The target is a thioredoxin-like fold domain-containing protein from Actinomycetes, possibly a single domain of it.

Target sequence: MRITVLAVPGCPHAPVVAERLSQALGDRDAEVERIEVEDLEQATRLGMTGSPTVLMDGVDPFAVPGAPASLSCRLYRGPDGRIDGAPSLAELRRVLGDRVPWTTAPLG

Starting nanobody, numbered sequentially along the chain: QVQLQESGGGLVQPGGSLRLSCAASGTAFRISGFGWYRQAPGKERELVASITSSGRTKYAESVEGRFTISRDNVKNTLYLQMNSLKPEDTAMYYCRDDFYQSWGQGTQVTVSS

Folding the sequences together gives this model.
């Protein structure tokens, strides 16, 4: 699986995503990368609907229907309806649990 | 909060080798991508090599075949093995964490007879 974090330069929530992804993945292997998105044309082409946007194999598991490409801060609604600048740890665990193989290929 | 510390620079003859290290703390190292950059006097800082969290690498054309980037996810340390060094490799070398966009303070590499 490839996980892509799209974020504007200096996005304060990209590190939060990194920390939560590290916890949600545990010792599982996934390719994780950050792509800096500097303008709206890039955001449109890459599918960033606010910073940060998380893609899993090119698909945004938190997509909001009709959300436009945007360089602005993205708002995530977590458990209990709270607003956050990054997906919650619980939501990341849920979407990753079905996508990343656990034990069949331990890291050498 | 993230701290990156380069080491391993020095003076070396043309054709020699050096290994740079970048010790990282306060980071989600295993899932972060990293890069080595260099800046010679009067020039802009340029990417030398990068490595993803899964270990996929890219190199500047000027160093490909001579330099090797690697990472140790147990020691949270990034490396740059530099072989067949040339005078034009003389620069201050920096490591950078892609997620935290943090830089180290740099280590000087000087290739001179």
């Amino acid at each position: 699986m490839r996980i892509t974090v799209l974020a504007v330069p200096g996005c304060p929530h990209a590190p939060v995503v990194a920390e939560r992804l590290s916890q949600a993945l545990g010792d599982r292997d996934a390719e994780v990368e950050r792509i800096e998105v500097e303008d709206l044309e890039q955001a449109t082409r890459l599918g960033m609907t606010g910073s940060p946007t998380v893609l899993m194999d090119g698909v945004d598991p938190f997509a909001v229907p009709g959300a436009p490409a945007s360089l602005s801060c993205r708002l995530y609604r977590g458990p209990d309806g709270r607003i956050d600048g990054a997906p919650s740890l619980a939501e990341l665990r849920r979407v990753l649990g079905d996508r990343v193989p656990w034990t069949t290929a331990p890291l050498g | 909060q993230v701290q990156l510390q380069e080491s391993g620079g020095g003076l070396v003859q043309p054709g020699g080798s050096l290994r740079l290290s970048c010790a990282a703390s306060g980071t989600a190292f295993r899932i972060s991508g990293f890069g080595w950059y260099r800046q010679a006097p009067g020039k802009e800082r340029e990417l030398v090599a990068s490595i993803t969290s899964s270990g996929r690498t890219k190199y500047a054309e000027s160093v490909e075949g001579r330099f090797t980037i690697s990472r140790d996810n147990v020691k949270n340390t990034l490396y740059l093995q530099m072989n067949s060094l040339k005078p034009e490799d003389t620069a201050m070398y920096y490591c950078r964490d892609d997620f935290y966009q943090s830089w180290g303070q740099g280590t000087q590499v000087t290739v001179s007879s």

All structures and effects here are computed, not measured, with each outcome taken from a comparison of predicted interfaces.

The first candidate, p.Arg96Lys in CDR3, scores level with the starting design. Neither arginine nor lysine makes a lasting contact with the target from this position, and the positive charge is kept. Elsewhere, binder Thr52 gains a hydrogen bond to target Glu31 while binder Gln101 loses one to target Glu36. The starting design remains the reference, the best design so far, on which the next change is made.

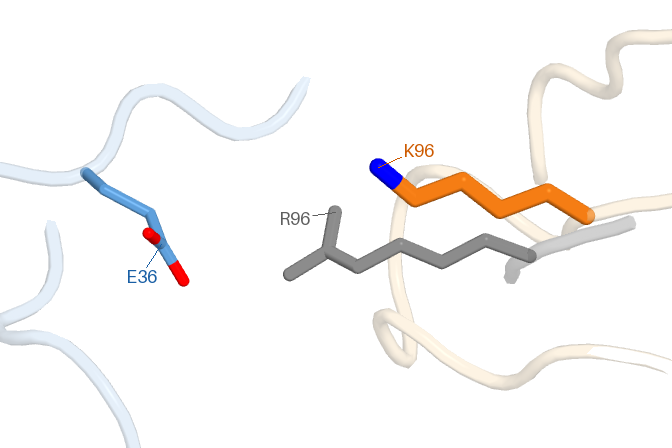
p.Arg96Lys is shown with target Glu36, with the old side chain in gray, the new one in orange and target residues in blue. Throughout, dashed lines are the polar contacts of just the one model drawn; the description keeps to bonds found in a majority of the models.

With p.Ser54Trp in CDR2, predicted affinity is higher. The serine touches only target Glu31, whereas the tryptophan lies across Arg2, Glu31 and Glu33. Charged side chains have hydrocarbon stems, and the broad indole ring probably benefits from covering them. Binder Arg56 gives up its salt bridge to target Glu31, but also escapes the like charge of target Arg2, and binder Tyr100 comes to rest against target Glu19. This candidate becomes the reference.

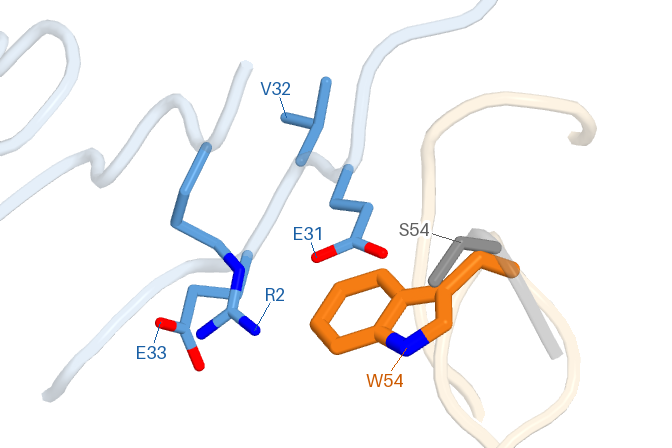
p.Ser54Trp is shown with target Arg2, Glu31, Val32 and Glu33.

The CDR1 change p.Ile31Phe scores far below the reference. Isoleucine sits between Ala18 and Ser22 on the target's helix and Val32 on its strand. With phenylalanine, no reliable binding arrangement is predicted, so there are no new contacts to inspect. A likely reason is that the rigid ring is too large for the space between helix and strand. Ile31 stays.

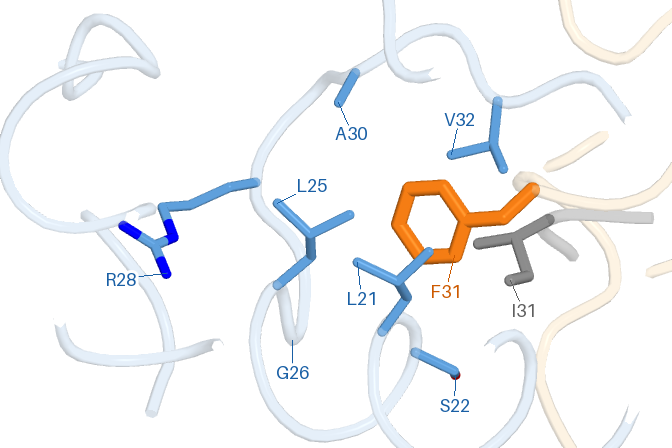
p.Ile31Phe is shown with target residues including Leu21, Ser22, Leu25 and Val32.

Also in CDR1, p.Ala28Gly is predicted to bind much worse. The alanine methyl group rests on target Ala18, while glycine only grazes Ser22. The effect spreads to CDR3, where Phe99 loses contact with target Ala14 and Tyr100 loses a hydrogen bond to target Glu19. Removing the methyl group and making the loop more flexible may unsettle the whole fit along the helix. The change is dropped.

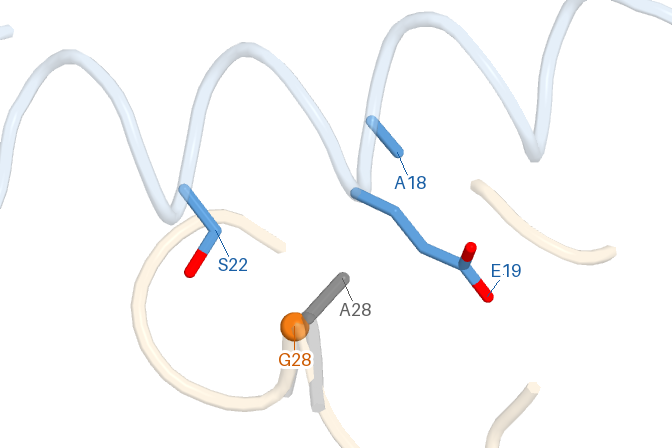
p.Ala28Gly is shown with target Ala18, Glu19 and Ser22.

The CDR3 pair p.Asp98Ser+p.Phe99Gly is predicted to impair binding severely. In the reference, Asp98 only brushes target Arg34, but Phe99 nestles among target Val5, Ala14, Ala18, Val32 and Arg34, and its backbone hydrogen-bonds to Arg34. The candidate cannot be placed on the target with any certainty. Emptying this largely hydrophobic pocket is the more obvious suspect, although the paired changes cannot be separated here. Neither is kept.

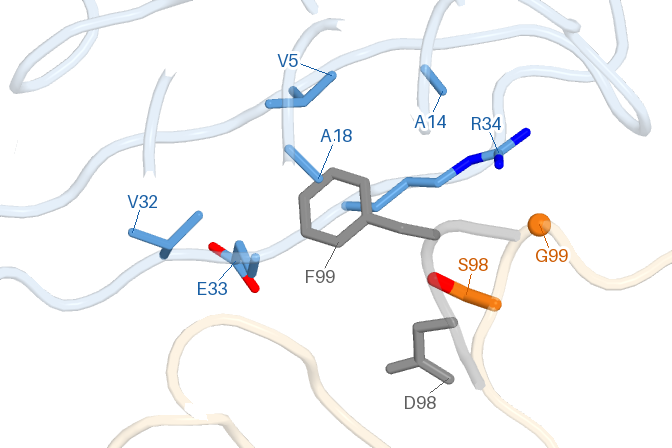
p.Asp98Ser+p.Phe99Gly is laid onto the earlier design's pose, with target Val5, Ala14, Ala18, Val32, Glu33 and Arg34.

For p.Ser53Tyr in CDR2, predicted affinity is much lower. Serine hydrogen-bonds to the backbone of target Val32, which puts it very close to the strand. The tyrosine version yields no dependable model of the complex. Tyrosine also has a hydroxyl, but carries it at the far end of a ring, so it probably cannot reach the same partner without pushing the loop away. The reference keeps Ser53.

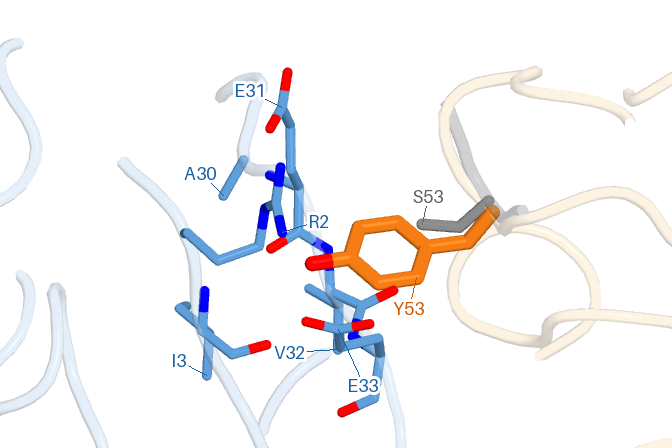
p.Ser53Tyr is laid onto the earlier design's pose, with target Arg2, Ile3 and Ala30 through Glu33.

In CDR3, p.Gln101Trp scores far below the reference. Glutamine hydrogen-bonds to the backbone of target Gly10 and to Glu36, and leans against Arg34. With tryptophan, the prediction fails to settle on a binding mode. This polar site seems to suit a slender side chain that can accept hydrogen bonds, and a bulky indole is a poor substitute. The candidate is set aside.

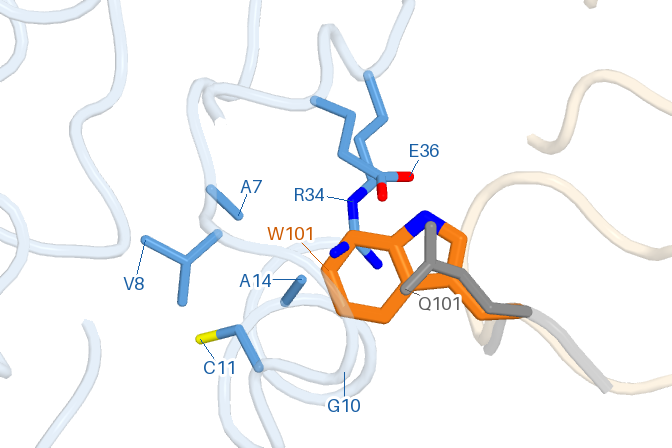
p.Gln101Trp is laid onto the earlier design's pose, with target residues including Gly10, Cys11, Arg34 and Glu36.

The candidate with p.Phe99Arg is predicted to bind much worse. Phenylalanine fills the pocket lined by target Val5, Ala14, Ala18 and Val32, and its replacement leaves the position of the nanobody uncertain. Arginine would bring a charge into nonpolar surroundings, next to the like charge of target Arg34, and both are plausible costs. Phe99 is retained.

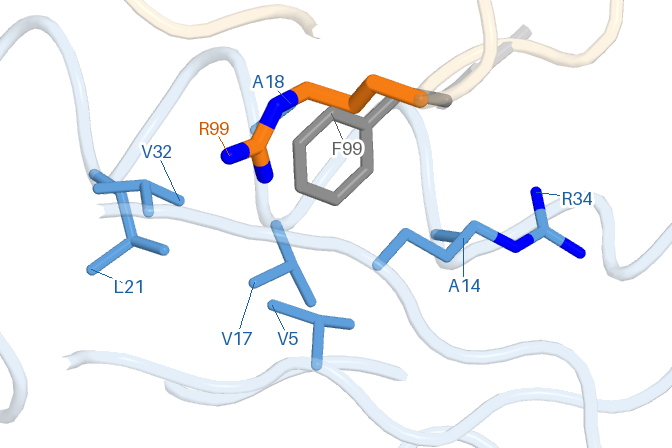
p.Phe99Arg is laid onto the earlier design's pose, with target residues including Val5, Ala14, Ala18, Val32 and Arg34.

Together, p.Ser53Thr+p.Trp54Thr in CDR2 leave predicted affinity about the same. Thr53 keeps the hydrogen bond to the backbone of target Val32, adds one to the backbone of Ala30, and presses against Val32. Thr54 loses the tryptophan's contacts with target Arg2 and Glu33, but touches Ala30 and Glu31 and hydrogen-bonds to Glu31, as binder Thr52 now does too. Binder Tyr100 loses its hold on target Glu19. The new polar contacts appear to offset the losses, so a large ring may not be the only way to engage this strand. The reference is unchanged.

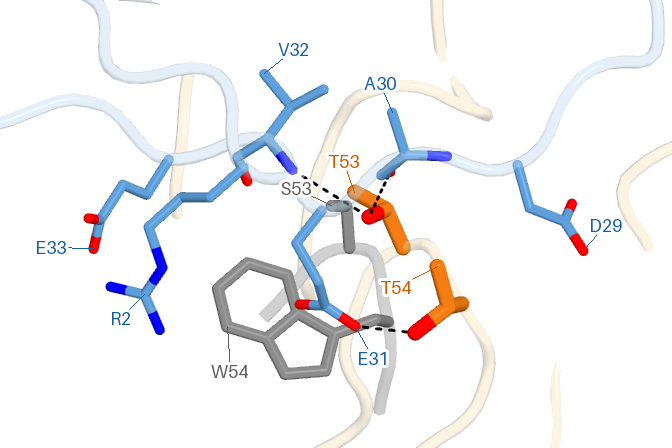
p.Ser53Thr+p.Trp54Thr is shown with target Arg2 and Asp29 through Glu33.

The CDR1 change p.Thr27Ile is predicted to improve binding. Neither residue has a persistent contact with the target. Elsewhere, the backbone of binder Asp98 gains a hydrogen bond to target Arg34, and binder Ala28 loses contact with target Ala18. These shifts do not clearly explain the result, which may be an indirect effect on loop shape. Ile27 is carried forward in the new reference.

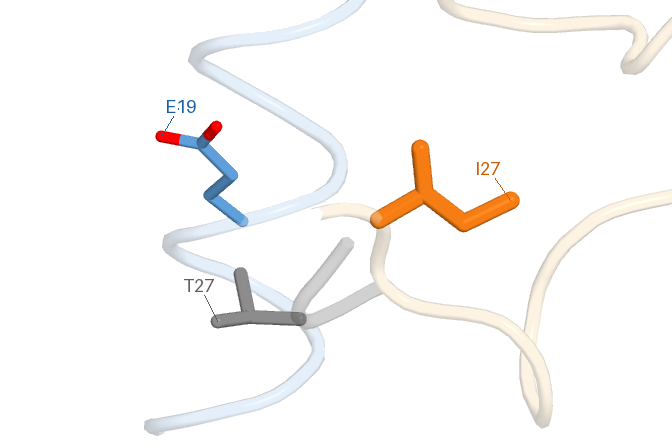
p.Thr27Ile is shown with target Glu19.

Combining CDR1 and CDR3 changes, p.Ile31Val+p.Gln101Glu scores above the reference. The smaller valine keeps the isoleucine's contacts with target Ala18, Ser22 and Val32. Glutamate preserves the hydrogen bond to the backbone of target Gly10 and gives up the one to Glu36, while meeting Pro9 and forming a salt bridge with Arg34. Binder Ala28 regains target Ala18, and the backbone of binder Phe99 loses its hydrogen bond to Arg34. The salt bridge is an appealing explanation, but neither change is tested alone. Both enter the reference.

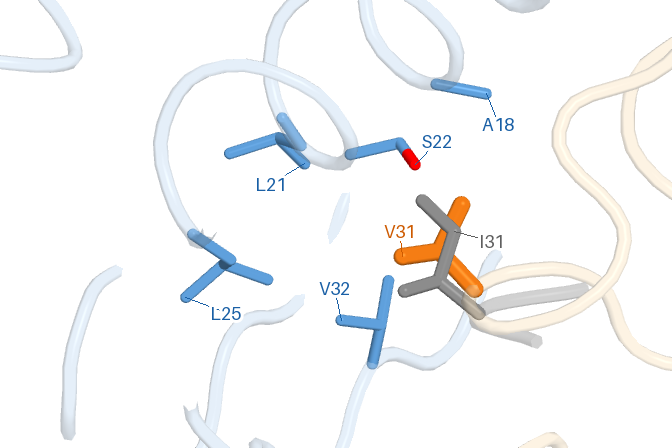
p.Ile31Val is shown with target Ala18, Leu21, Ser22, Leu25 and Val32.

With p.Phe99Trp, predicted affinity is lower. Tryptophan keeps the phenylalanine's pocket contacts, extends to target Pro15 and Glu33, and restores the backbone hydrogen bond to Arg34. However, binder Ala28 comes away from target Ala18, and binder Tyr100 no longer lies against Glu19. The larger ring may wedge these residues off the helix, which would explain why touching more of the target does not help. Phenylalanine stays.

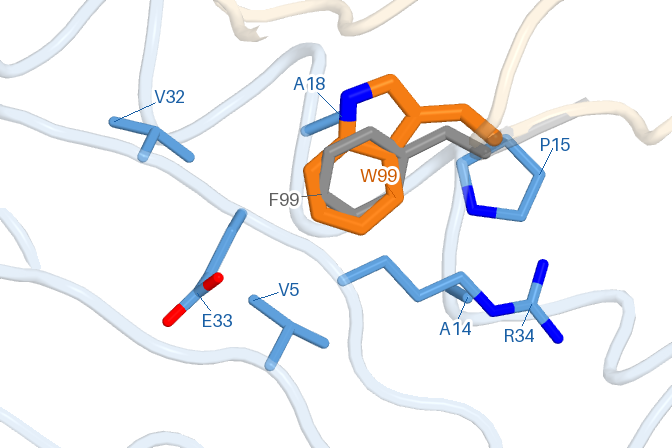
p.Phe99Trp is shown with target Val5, Ala14, Pro15, Ala18, Val32, Glu33 and Arg34.

Next, p.Arg30Tyr+p.Glu101Ile, in CDR1 and CDR3, is predicted to bind far worse. Arg30 hydrogen-bonds to the backbone of target Gly26 and Arg28 and forms a salt bridge with Asp29, while Glu101 engages target Pro9, Gly10 and Arg34. No convincing complex emerges for the candidate. Each change removes a charge that has an opposite partner on the target, so either or both could be responsible. The reference keeps both charged residues.

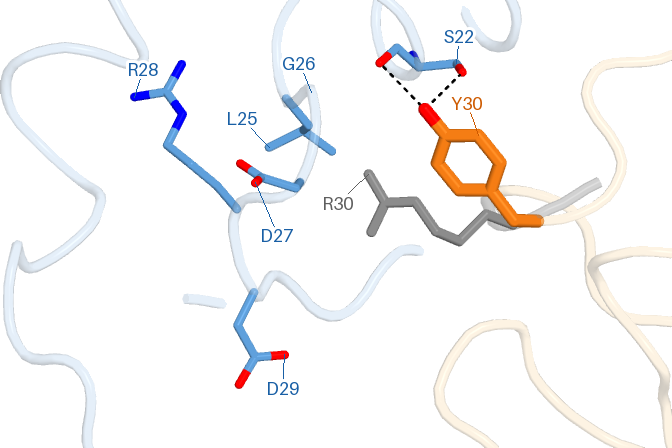
p.Arg30Tyr is shown with target Ser22 and Leu25 through Asp29.

On its own, p.Ser53Thr scores below the reference. Threonine keeps the serine's hydrogen bond to the backbone of target Val32 and adds side-chain contact with that residue. Its neighbor Trp54 shifts, leaving target Val32 and Glu33 to touch Ala30 and hydrogen-bond to Asp29 and the Ala30 backbone. The extra methyl group seems to move the indole to a less favorable spot. That would fit the earlier tolerance of Thr53 beside the smaller Thr54, though the background differed. Serine is kept.

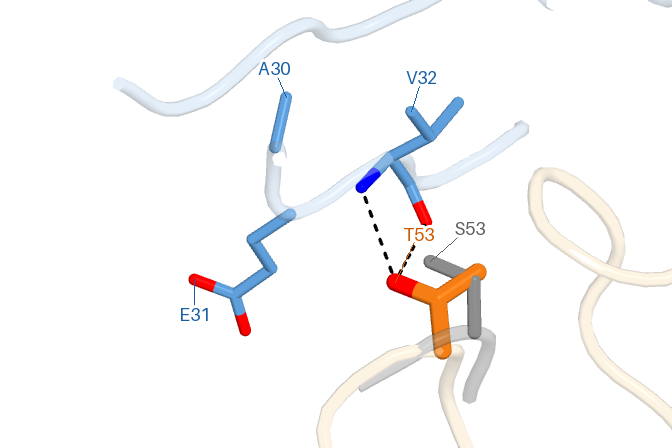
p.Ser53Thr is shown with target Ala30, Glu31 and Val32.

The single change p.Asp98Ser is predicted to impair binding. Both residues hydrogen-bond to target Arg34 through their backbone, so the contacts do not account for the difference. Aspartate may offer a longer-range attraction to the arginine or help shape CDR3. The loss is milder than when this change came with p.Phe99Gly on an earlier reference, which points to the missing ring as the larger problem there. Asp98 remains.

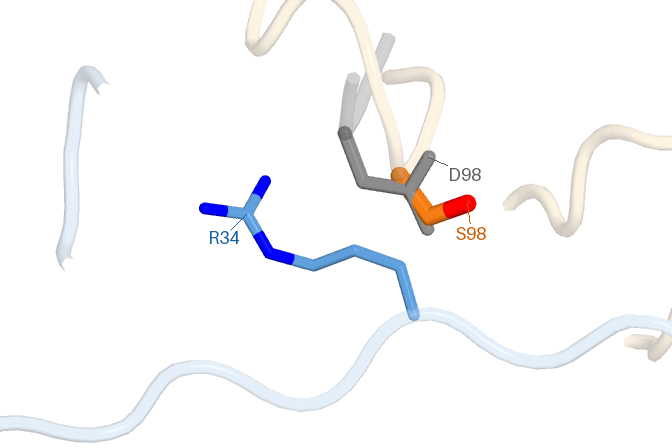
p.Asp98Ser is shown with target Arg34.

At the same position, p.Asp98Tyr also gives lower predicted affinity. The backbone hydrogen bond to target Arg34 survives, but the ring finds no new partner, and binder Tyr100 stops resting against target Glu19. Since a small and a large neutral residue both fall short, the aspartate's charge may matter more than its size. This change is not adopted.

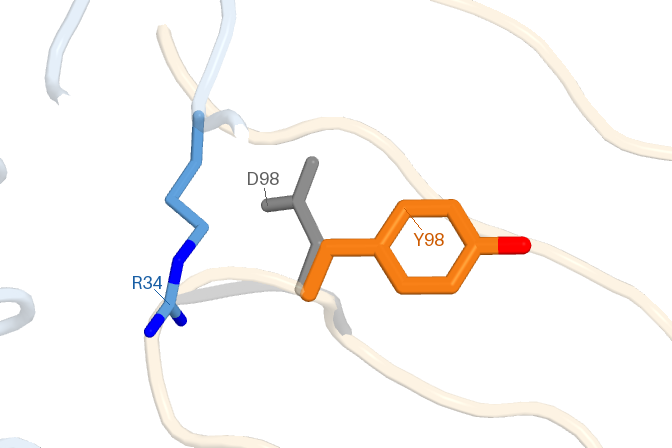
p.Asp98Tyr is shown with target Arg34.

Back in CDR1, p.Ala28Thr is predicted to bind worse. Alanine touches target Ala18 and Glu19, whereas threonine touches Glu19 and Ser22. Like glycine before it, threonine loses Ala18, which suggests that a lone methyl group is the best fit against this part of the helix. The reference keeps Ala28.

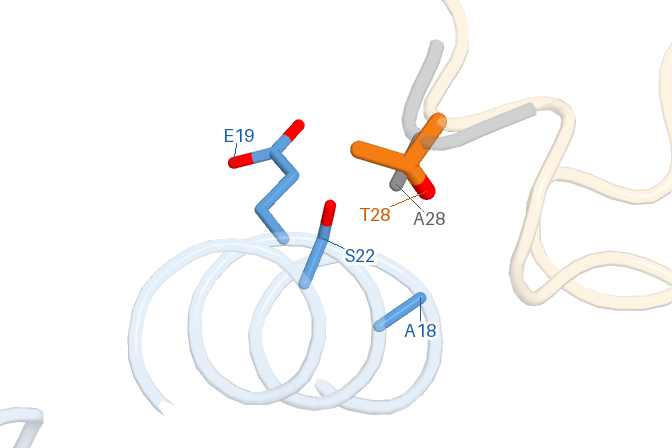
p.Ala28Thr is shown with target Ala18, Glu19 and Ser22.

The change p.Phe99Leu scores far below the reference. The phenylalanine's contacts with target Val5, Ala14, Ala18, Val32 and Arg34 give way to a complex too uncertain to interpret. Leucine is hydrophobic but shorter and not flat, so a nonpolar side chain alone is evidently not enough. Taken with glycine, arginine and tryptophan, this suggests a pocket that selects for a flat ring of phenylalanine's size. The change is discarded.

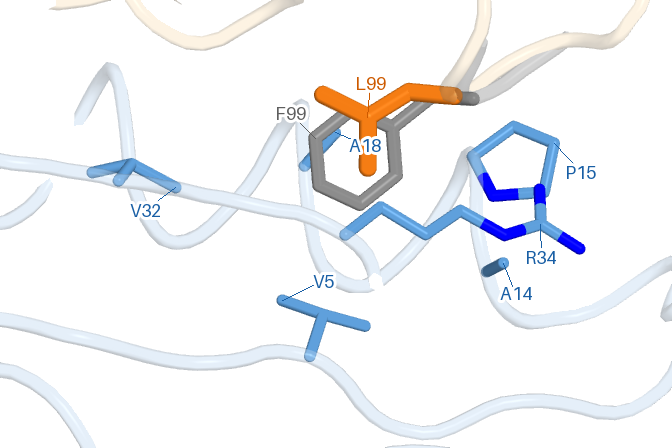
p.Phe99Leu is shown with target Val5, Ala14, Pro15, Ala18, Val32 and Arg34.

The best design overall carries p.Thr27Ile+p.Ile31Val+p.Ser54Trp+p.Gln101Glu. It is predicted to bind far better than the starting nanobody, and its interface is modelled with confidence.

Final sequence: QVQLQESGGGLVQPGGSLRLSCAASGIAFRVSGFGWYRQAPGKERELVASITSWGRTKYAESVEGRFTISRDNVKNTLYLQMNSLKPEDTAMYYCRDDFYESWGQGTQVTVSS

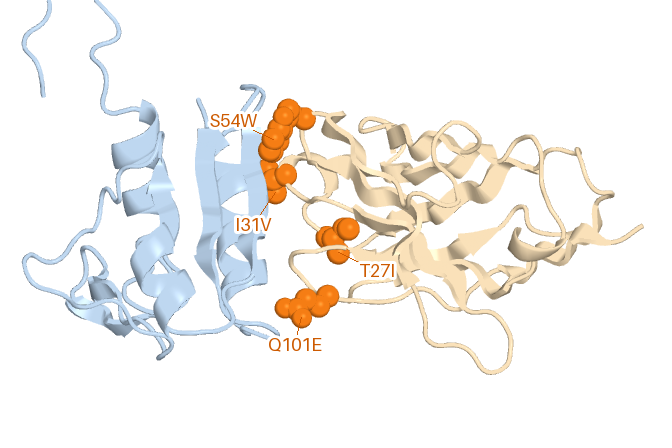
The final complex is shown with the target in pale blue, the binder in pale orange and the side chains that differ from the start as orange spheres.

Against this target, the predictions favor a close hydrophobic fit between helix and strand. That means phenylalanine at binder position 99, in the pocket of target Val5, Ala14, Ala18 and Val32, and a compact aliphatic residue such as valine at 31. Along the helix, they favor alanine at 28, with Tyr100 lying against target Pro15 and Glu19. On the strand, they favor a serine at 53 that reaches the Val32 backbone, beside a tryptophan at 54 covering Glu31 through Glu33, although paired threonines score comparably on an earlier reference.

Around this core, the favored design has complementary charges, with binder Arg30 at target Asp29 and binder Asp98 and Glu101 near target Arg34. Isoleucine at 27 is also preferred, without a clear contact to explain it. The predictions argue against aromatic bulk at 31, 53 and 101, glycine or threonine at 28, neutral replacements for Asp98, and every alternative to Phe99 that was tried.